The target was a DNA-binding response regulator from Alphaproteobacteria.

Target sequence: MRILIADDHDLVLDAVRSLLEHELPDADISVARNGDDLRTSLATQDPEFDLALIDLRMPGITGVQDIKDLIAEFPEQRFAILSGVAGQMEIAALMESGARGFIPKTMPGDGLVAAVRLILAGQVFTPTQSETDSGADGAALTPREREVLFCLQRGESNKQIARVLDIQETTVKLHLRSLALKLEARNRTEVVVKAIQSGLIA

Starting antibody Fv, numbered sequentially along each chain: VH: EVQLQESGPGLAKPSQTLSLTCSVTGSSITGDEVNWIRKFPGNKLEYMGYIDYDGDTYYNPSLKSQISITRDTSKNHYYLQLNSVTTEDTATYYCARDDEDFIDDEVWGTGTTVTVSS VL: DIVLTQSPASLPVSLGQRATISCRASKSLEHEELVMLHWYQQKPGQPPKPLIYLGKALASGVPARFSGSGSGTDFTLNIHPVEEEDAATYYCQHESDYLATFGGGTKLEIK

Nothing here was measured, and all structures and effects on binding are a model's predictions.

The first trial made heavy-chain Y53S + E100S + I103A + light-chain L54S, and the modelled interface deteriorated against the starting design, our reference. In CDR-H3, I103 had nestled among target L176, R177, A180, R186 and N187, while E100 had formed a salt bridge with target R188. Alanine and serine made backbone hydrogen bonds but lost those side-chain contacts, and light-chain S54 only grazed target L174. Trimming so many side chains probably left too little surface buried.

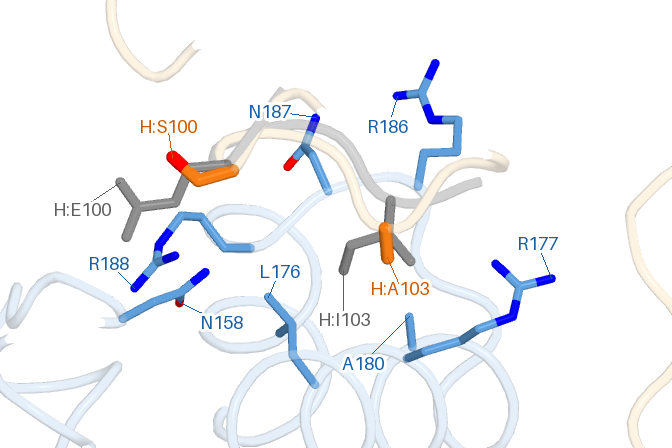
Heavy-chain I103A + E100S near target N158, L176, R177, A180 and R188, with old side chains gray, new ones orange and target residues blue. The close-ups each come from a single predicted structure, whose polar contacts are dashed; the description keeps to bonds found in a majority of the models.

Heavy-chain Y58L + light-chain L34I + M36L came next and was expected to reduce affinity sharply. The contacts explained little of this. Both CDR-L1 replacements still touched target L174, I34 kept target H175, and heavy-chain Y58 had only brushed target K159. Nearby, light-chain L54 slipped off target L174 and light-chain E32 off target T171, so the altered shapes may have disturbed the fit along this helix.

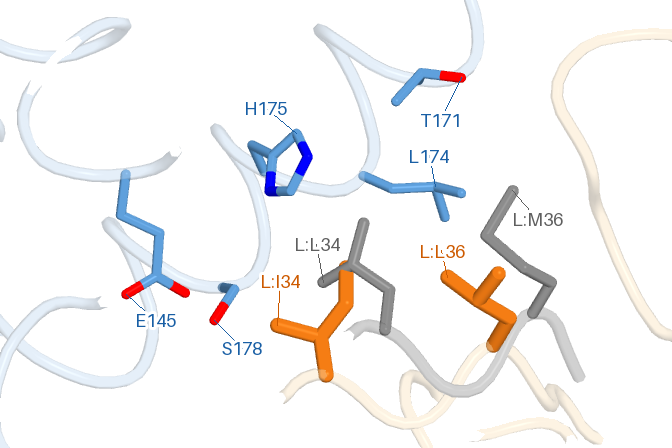
Light-chain L34I + M36L beside target T171, L174, H175 and S178.

With heavy-chain D54N + F102T + light-chain Y98A, the modelled interface deteriorated severely, and no reliable binding orientation emerged. In the reference, D54 had paired with target K159, F102 had rested on target N187, and Y98 had leaned against target E169. Removing a charge and two aromatic rings at separate sites may have been too much at once, but no single swap could be blamed.

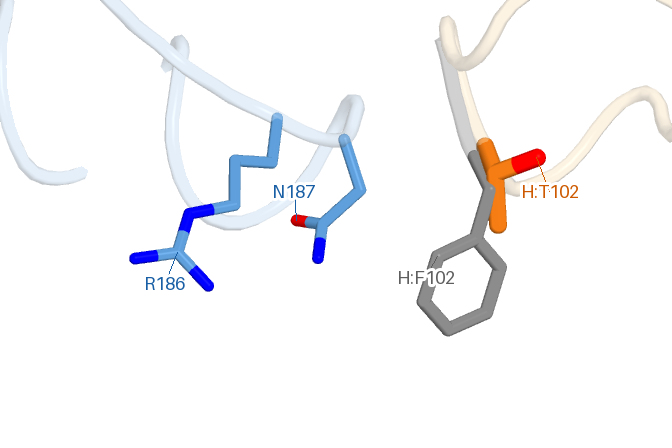
Heavy-chain F102T next to target R186 and N187.

The fourth trial, heavy-chain D52Q + light-chain E32D + L34T, was expected to reduce affinity. Q52 relieved a like-charge approach to target E169 and hydrogen-bonded to it, but gave up the salt bridge with target K159. In CDR-L1, the shorter D32 still paired with target R144 while losing the hydrogen bond to target H175 and the contact with target T171. T34 no longer covered target L174, a greasy surface that leucine seemed better suited to bury.

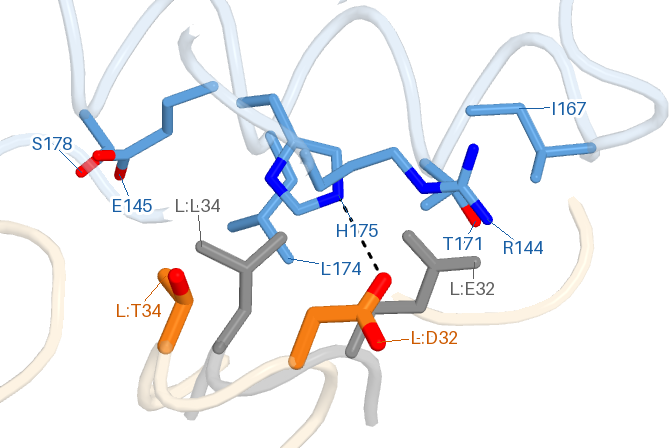
Light-chain E32D + L34T near target R144, T171, L174 and H175.

After heavy-chain D52Y + Y53F + I103G + light-chain Y98G, the modelled interface deteriorated badly. The complex could not be placed with confidence, so there were no new contacts to read. Glycine removed the side chains that had met target L176, R177 and A180 from CDR-H3 and target E169 from CDR-L3, and it may also have loosened both loops.

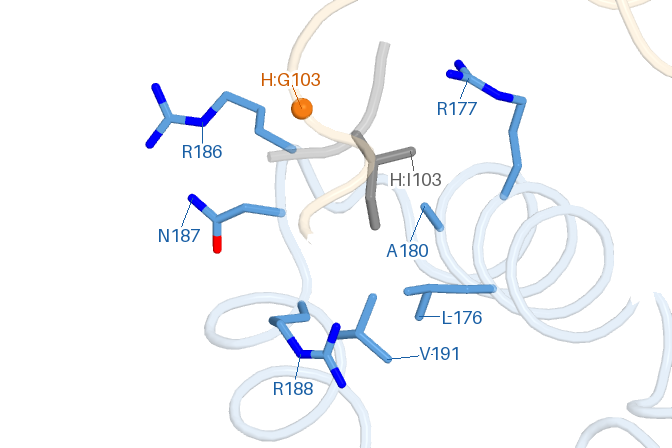
Heavy-chain I103G with target L176, R177, A180, R186 and N187.

Heavy-chain D52Y + D104H + light-chain E95D was expected to reduce affinity. Y52 lay against target K159 and E169 but could not form the aspartate's salt bridge, and D95 lost the glutamate's contact with target T170. H104 did engage the target, hydrogen-bonding with R177 and the R186 backbone, while heavy-chain E100 lost its hydrogen bond to target N158. The new contacts apparently did not make up for the old.

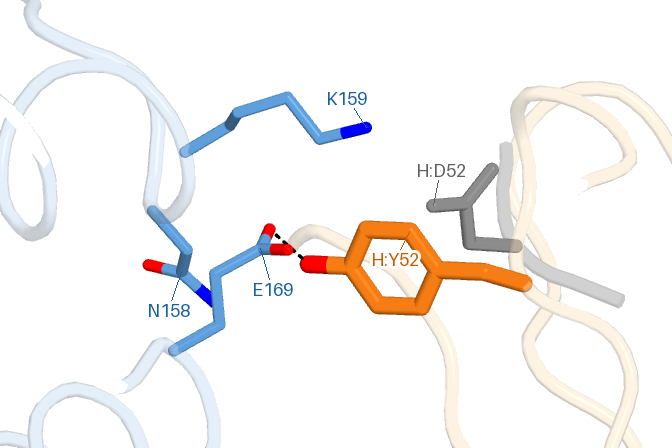
Heavy-chain D52Y facing target N158, K159 and E169.

In the seventh trial, heavy-chain E33L + light-chain E95D + Y98L, the modelled interface deteriorated. E33 in CDR-H1 had formed a salt bridge with target K173, despite lying near the like-charged target E169, whereas leucine found no lasting partner. L98 also came away from the target, and D95 moved from target T170 to L174. Plain hydrocarbon side chains seemed a poor match for the polar surface around target E169 and K173.

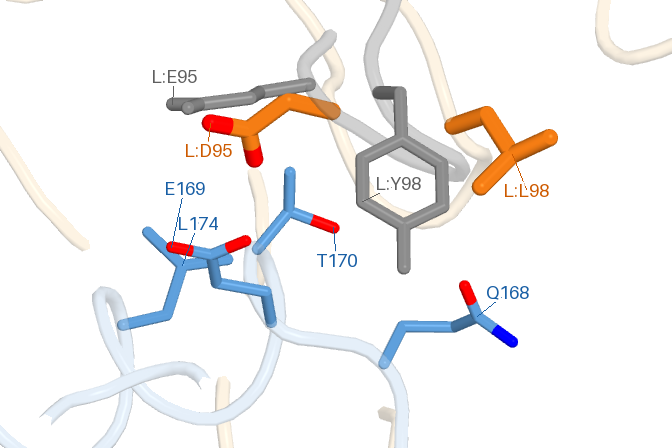
Light-chain Y98L + E95D near target Q168, E169, T170 and L174.

The combination heavy-chain D54E + light-chain E32R + Y53W was expected to reduce affinity. E54 preserved the salt bridge with target K159, and W53, in the framework, stayed against target R177, though without the tyrosine's hydrogen bond. The likeliest culprit was the charge reversal in CDR-L1, which replaced a salt bridge to target R144 with two positive charges close together and removed the hydrogen bond to target H175.

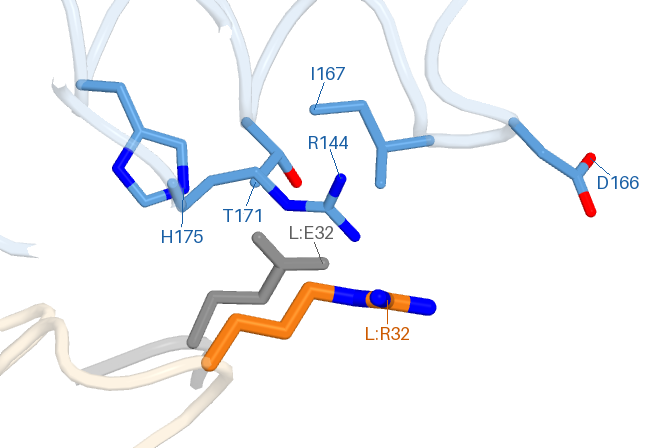
Light-chain E32R near target R144, I167, T171 and H175.

When heavy-chain I103D + light-chain Y53K + Y98R was tried, the modelled interface deteriorated markedly. Neither D103 nor K53 held a stable contact, and heavy-chain D101 lost its backbone hydrogen bond to target R188. R98 gained a hydrogen bond to target Q168, evidently too little to compensate. Although arginines surrounded heavy-chain position 103, the site also contained target L176 and A180 and appeared to want a hydrophobic occupant more than a countercharge.

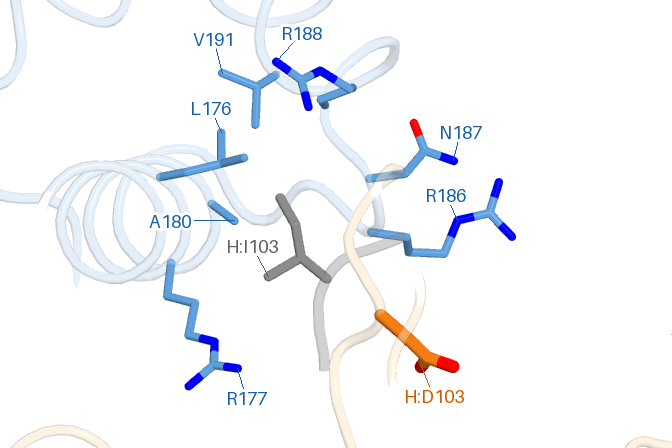
Heavy-chain I103D among target L176, R177, A180, R186 and R188.

Trial ten combined heavy-chain D52Y + F102S + light-chain Y53F and was expected to reduce affinity. Y52 again traded the salt bridge with target K159 for simple packing. S102 hardly reached target N187, where the phenylalanine ring had rested, and F53 stayed against target R177 without a hydroxyl to bond to it. Each swap removed something, so the cost may have been shared.

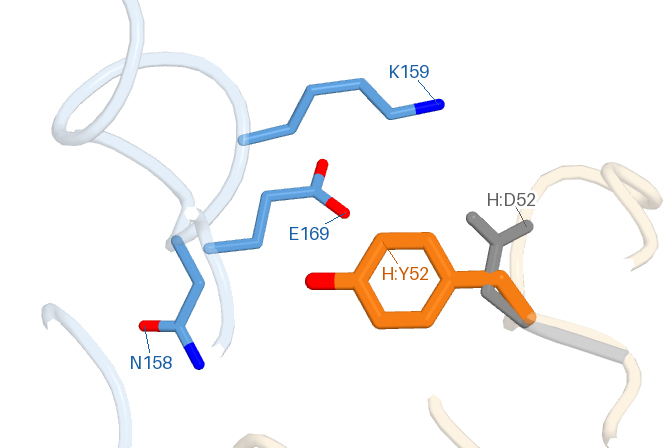
Heavy-chain D52Y alongside target N158, K159 and E169.

The modelled interface for heavy-chain I103V + light-chain D97V + Y98M deteriorated. Valine kept the backbone hydrogen bond to target R186 and still touched target L176 and A180, but, one carbon shorter, it missed target R177 and N187. In CDR-L3, V97 met target Q168 and took over the backbone hydrogen bond to target T170, while M98 made no persistent contact. Even conservative shrinkage at heavy-chain position 103 may have carried a price.

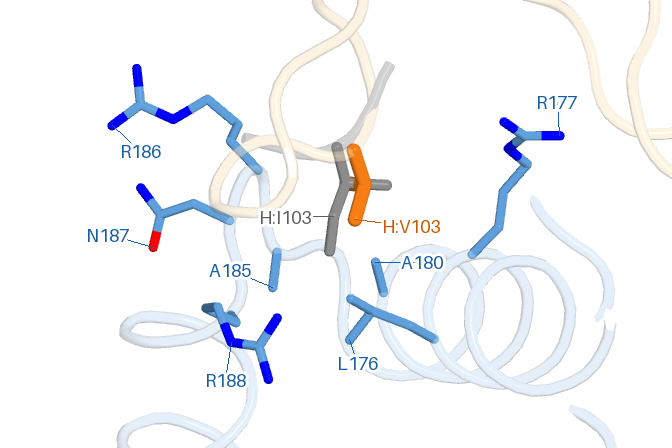
Heavy-chain I103V with target L176, R177, A180, R186 and N187.

Heavy-chain D101M + light-chain L34I + Y53F + Y98K was expected to reduce affinity greatly, and the model settled on no dependable arrangement of the complex. Methionine could not reproduce the salt bridge from D101 to target R188, and phenylalanine could not hydrogen-bond to target R177. L34I had now appeared in two large declines, which made it suspect, although it was never tested alone.

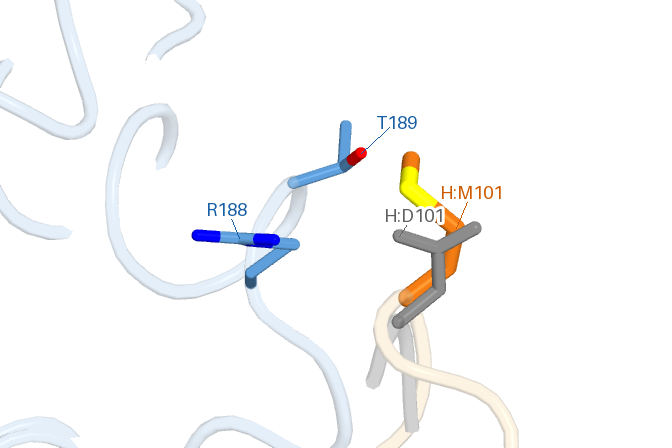
Heavy-chain D101M beside target R188 and T189.

With heavy-chain D104L + light-chain Y53H + K56S, the modelled interface improved, and this design became the reference. D104 had only skimmed target R177, whereas leucine settled against target R177, A180 and L181, extending the hydrophobic patch begun by heavy-chain I103. H53 shifted from target R177 to L181, and position 56 made no lasting contact before or after. Heavy-chain E100 also gained a hydrogen bond to target N158. Burying more of the helix face was the most plausible source of the gain, though the leucine was not isolated.

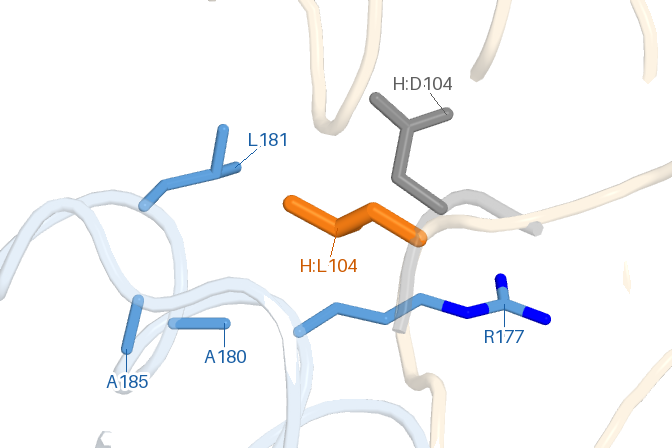
Heavy-chain D104L against target R177, A180, L181 and A185.

On that background, heavy-chain D98E + light-chain H31V + E33G + M36A was expected to enhance affinity, and it took over as the reference. D98 in CDR-H3 had lacked a steady partner, but the longer glutamate formed salt bridges with target K173 and R177. In CDR-L1, V31 gave up the histidine's hydrogen bond to target T171 yet touched both T171 and L174. A36 still reached target L174, while G33 let go of target T142. Better charge pairing and added cover for the target leucine probably outweighed the losses.

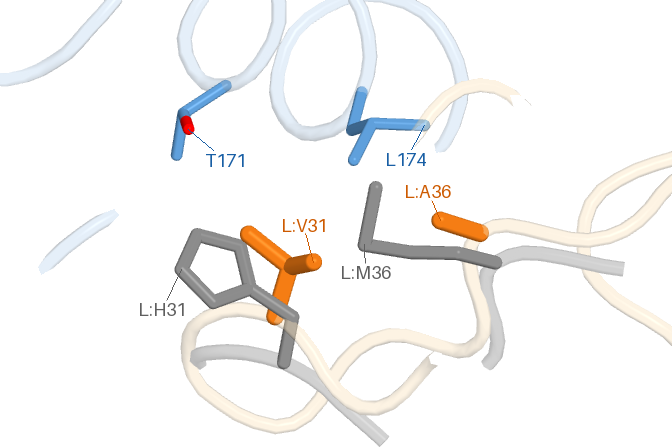
Light-chain H31V + M36A beside target T171 and L174.

The fifteenth trial introduced heavy-chain D101E + light-chain E32Y + D97N, and the modelled interface deteriorated. All three residues gained contacts: E101 with target N187 and T189, Y32 with target I167, and N97 with target Q168. However, Y32 offered target R144 only a hydrogen bond in place of a salt bridge, and heavy-chain E98 lost its pairing with target R177. Those charge pairs may have mattered more than the added contacts.

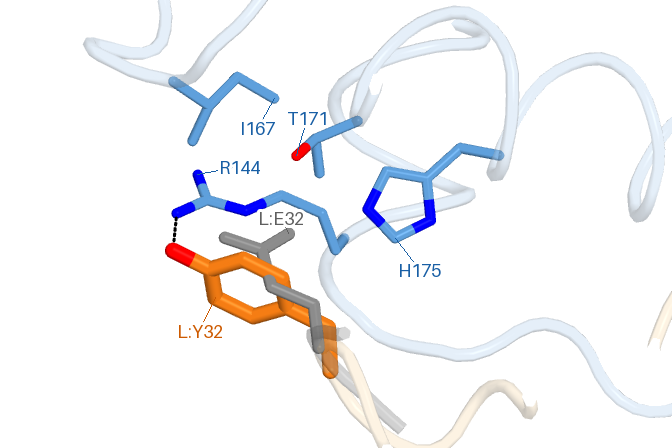
Light-chain E32Y near target R144, I167, T171 and H175.

For heavy-chain L104I + light-chain V31T + Y98R, the model was again consulted against the same reference, and the swaps were expected to reduce affinity. I104 touched the same target residues as leucine had, R177, A180 and L181, so its contacts offered no explanation. T31 kept target T171 but lost L174, and R98 dropped the tyrosine's faint touch on target T170. Replacing a valine methyl with a hydroxyl beside the target leucine was a plausible cost.

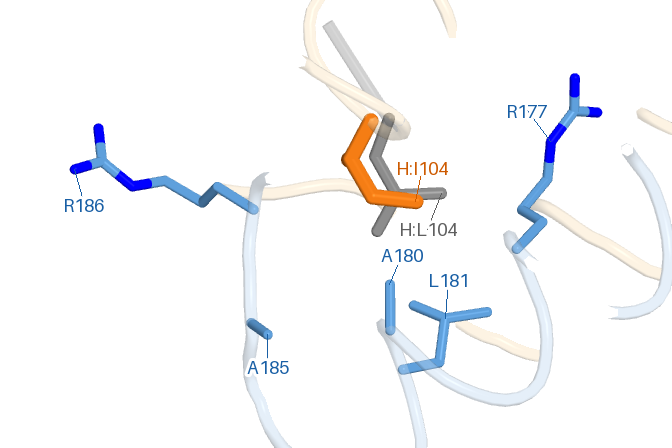
Heavy-chain L104I with target R177, A180 and L181.

Heavy-chain E33Q + F102Y + light-chain S96Y improved the modelled interface and became the reference. Q33 held target K173 through a hydrogen bond and no longer put a negative charge near target E169. With heavy-chain E98 already pairing with that lysine, the earlier salt bridge may have become dispensable. Y102 kept a ring against target N187, and Y96, like the serine before it, scarcely met target T170. Elsewhere, light-chain H53 gained a hydrogen bond to target R177 as heavy-chain E98 lost its salt bridge there. Relief of repulsion was an attractive explanation, but the swaps were not separated.

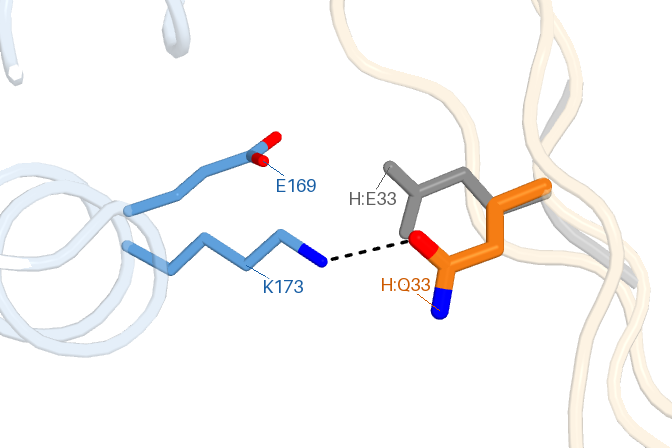
Heavy-chain E33Q between target E169 and K173.

That design was the best of the run, with a confidently modelled interface and an expected affinity far above that of the start. It carried heavy-chain E33Q + D98E + F102Y + D104L and light-chain H31V + E33G + M36A + Y53H + K56S + S96Y.

Final sequence: VH: EVQLQESGPGLAKPSQTLSLTCSVTGSSITGDQVNWIRKFPGNKLEYMGYIDYDGDTYYNPSLKSQISITRDTSKNHYYLQLNSVTTEDTATYYCAREDEDYILDEVWGTGTTVTVSS VL: DIVLTQSPASLPVSLGQRATISCRASKSLEVEGLVALHWYQQKPGQPPKPLIHLGSALASGVPARFSGSGSGTDFTLNIHPVEEEDAATYYCQHEYDYLATFGGGTKLEIK

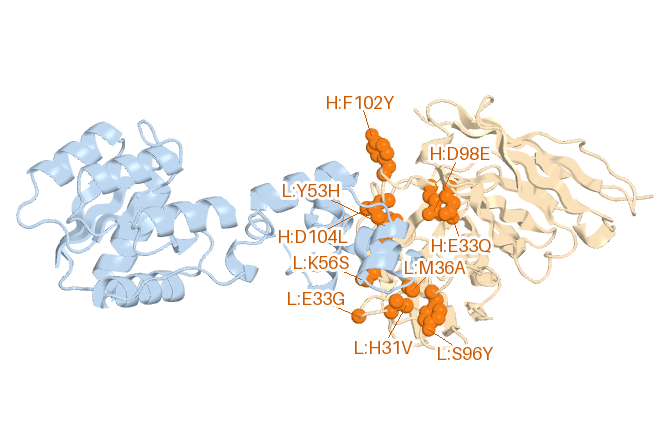
The whole final complex, with the target pale blue, the binder pale orange and side chains that differ from the start as orange spheres.

Taken together, the predictions favored hydrophobic cover of the target helix from L174 to L181, ringed by acidic and polar partners. Heavy-chain I103 and L104 covered target L176, R177, A180 and L181, while the backbones of heavy-chain D101 and I103 bonded to target R188 and R186, and an aromatic ring at heavy-chain 102 rested on target N187. Light-chain V31, L34 and A36 covered target L174, with light-chain H53 and L54 further along the helix. Around the rim, the preferred pairings were heavy-chain D52, D54 and D56 with target K159, heavy-chain E98 and a neutral Q33 with target K173, heavy-chain E100 with target N158, and light-chain E32 and E95 with target R144 and R177 respectively.

The predictions disfavored designs that shrank or charged heavy-chain I103, removed the acid at heavy-chain 52, or replaced light-chain E32, L34 or Y98. Because every swap came in company, these were patterns across combinations, and they suggested that filling the hydrophobic patches and matching the target's charges counted for more than simply adding contacts.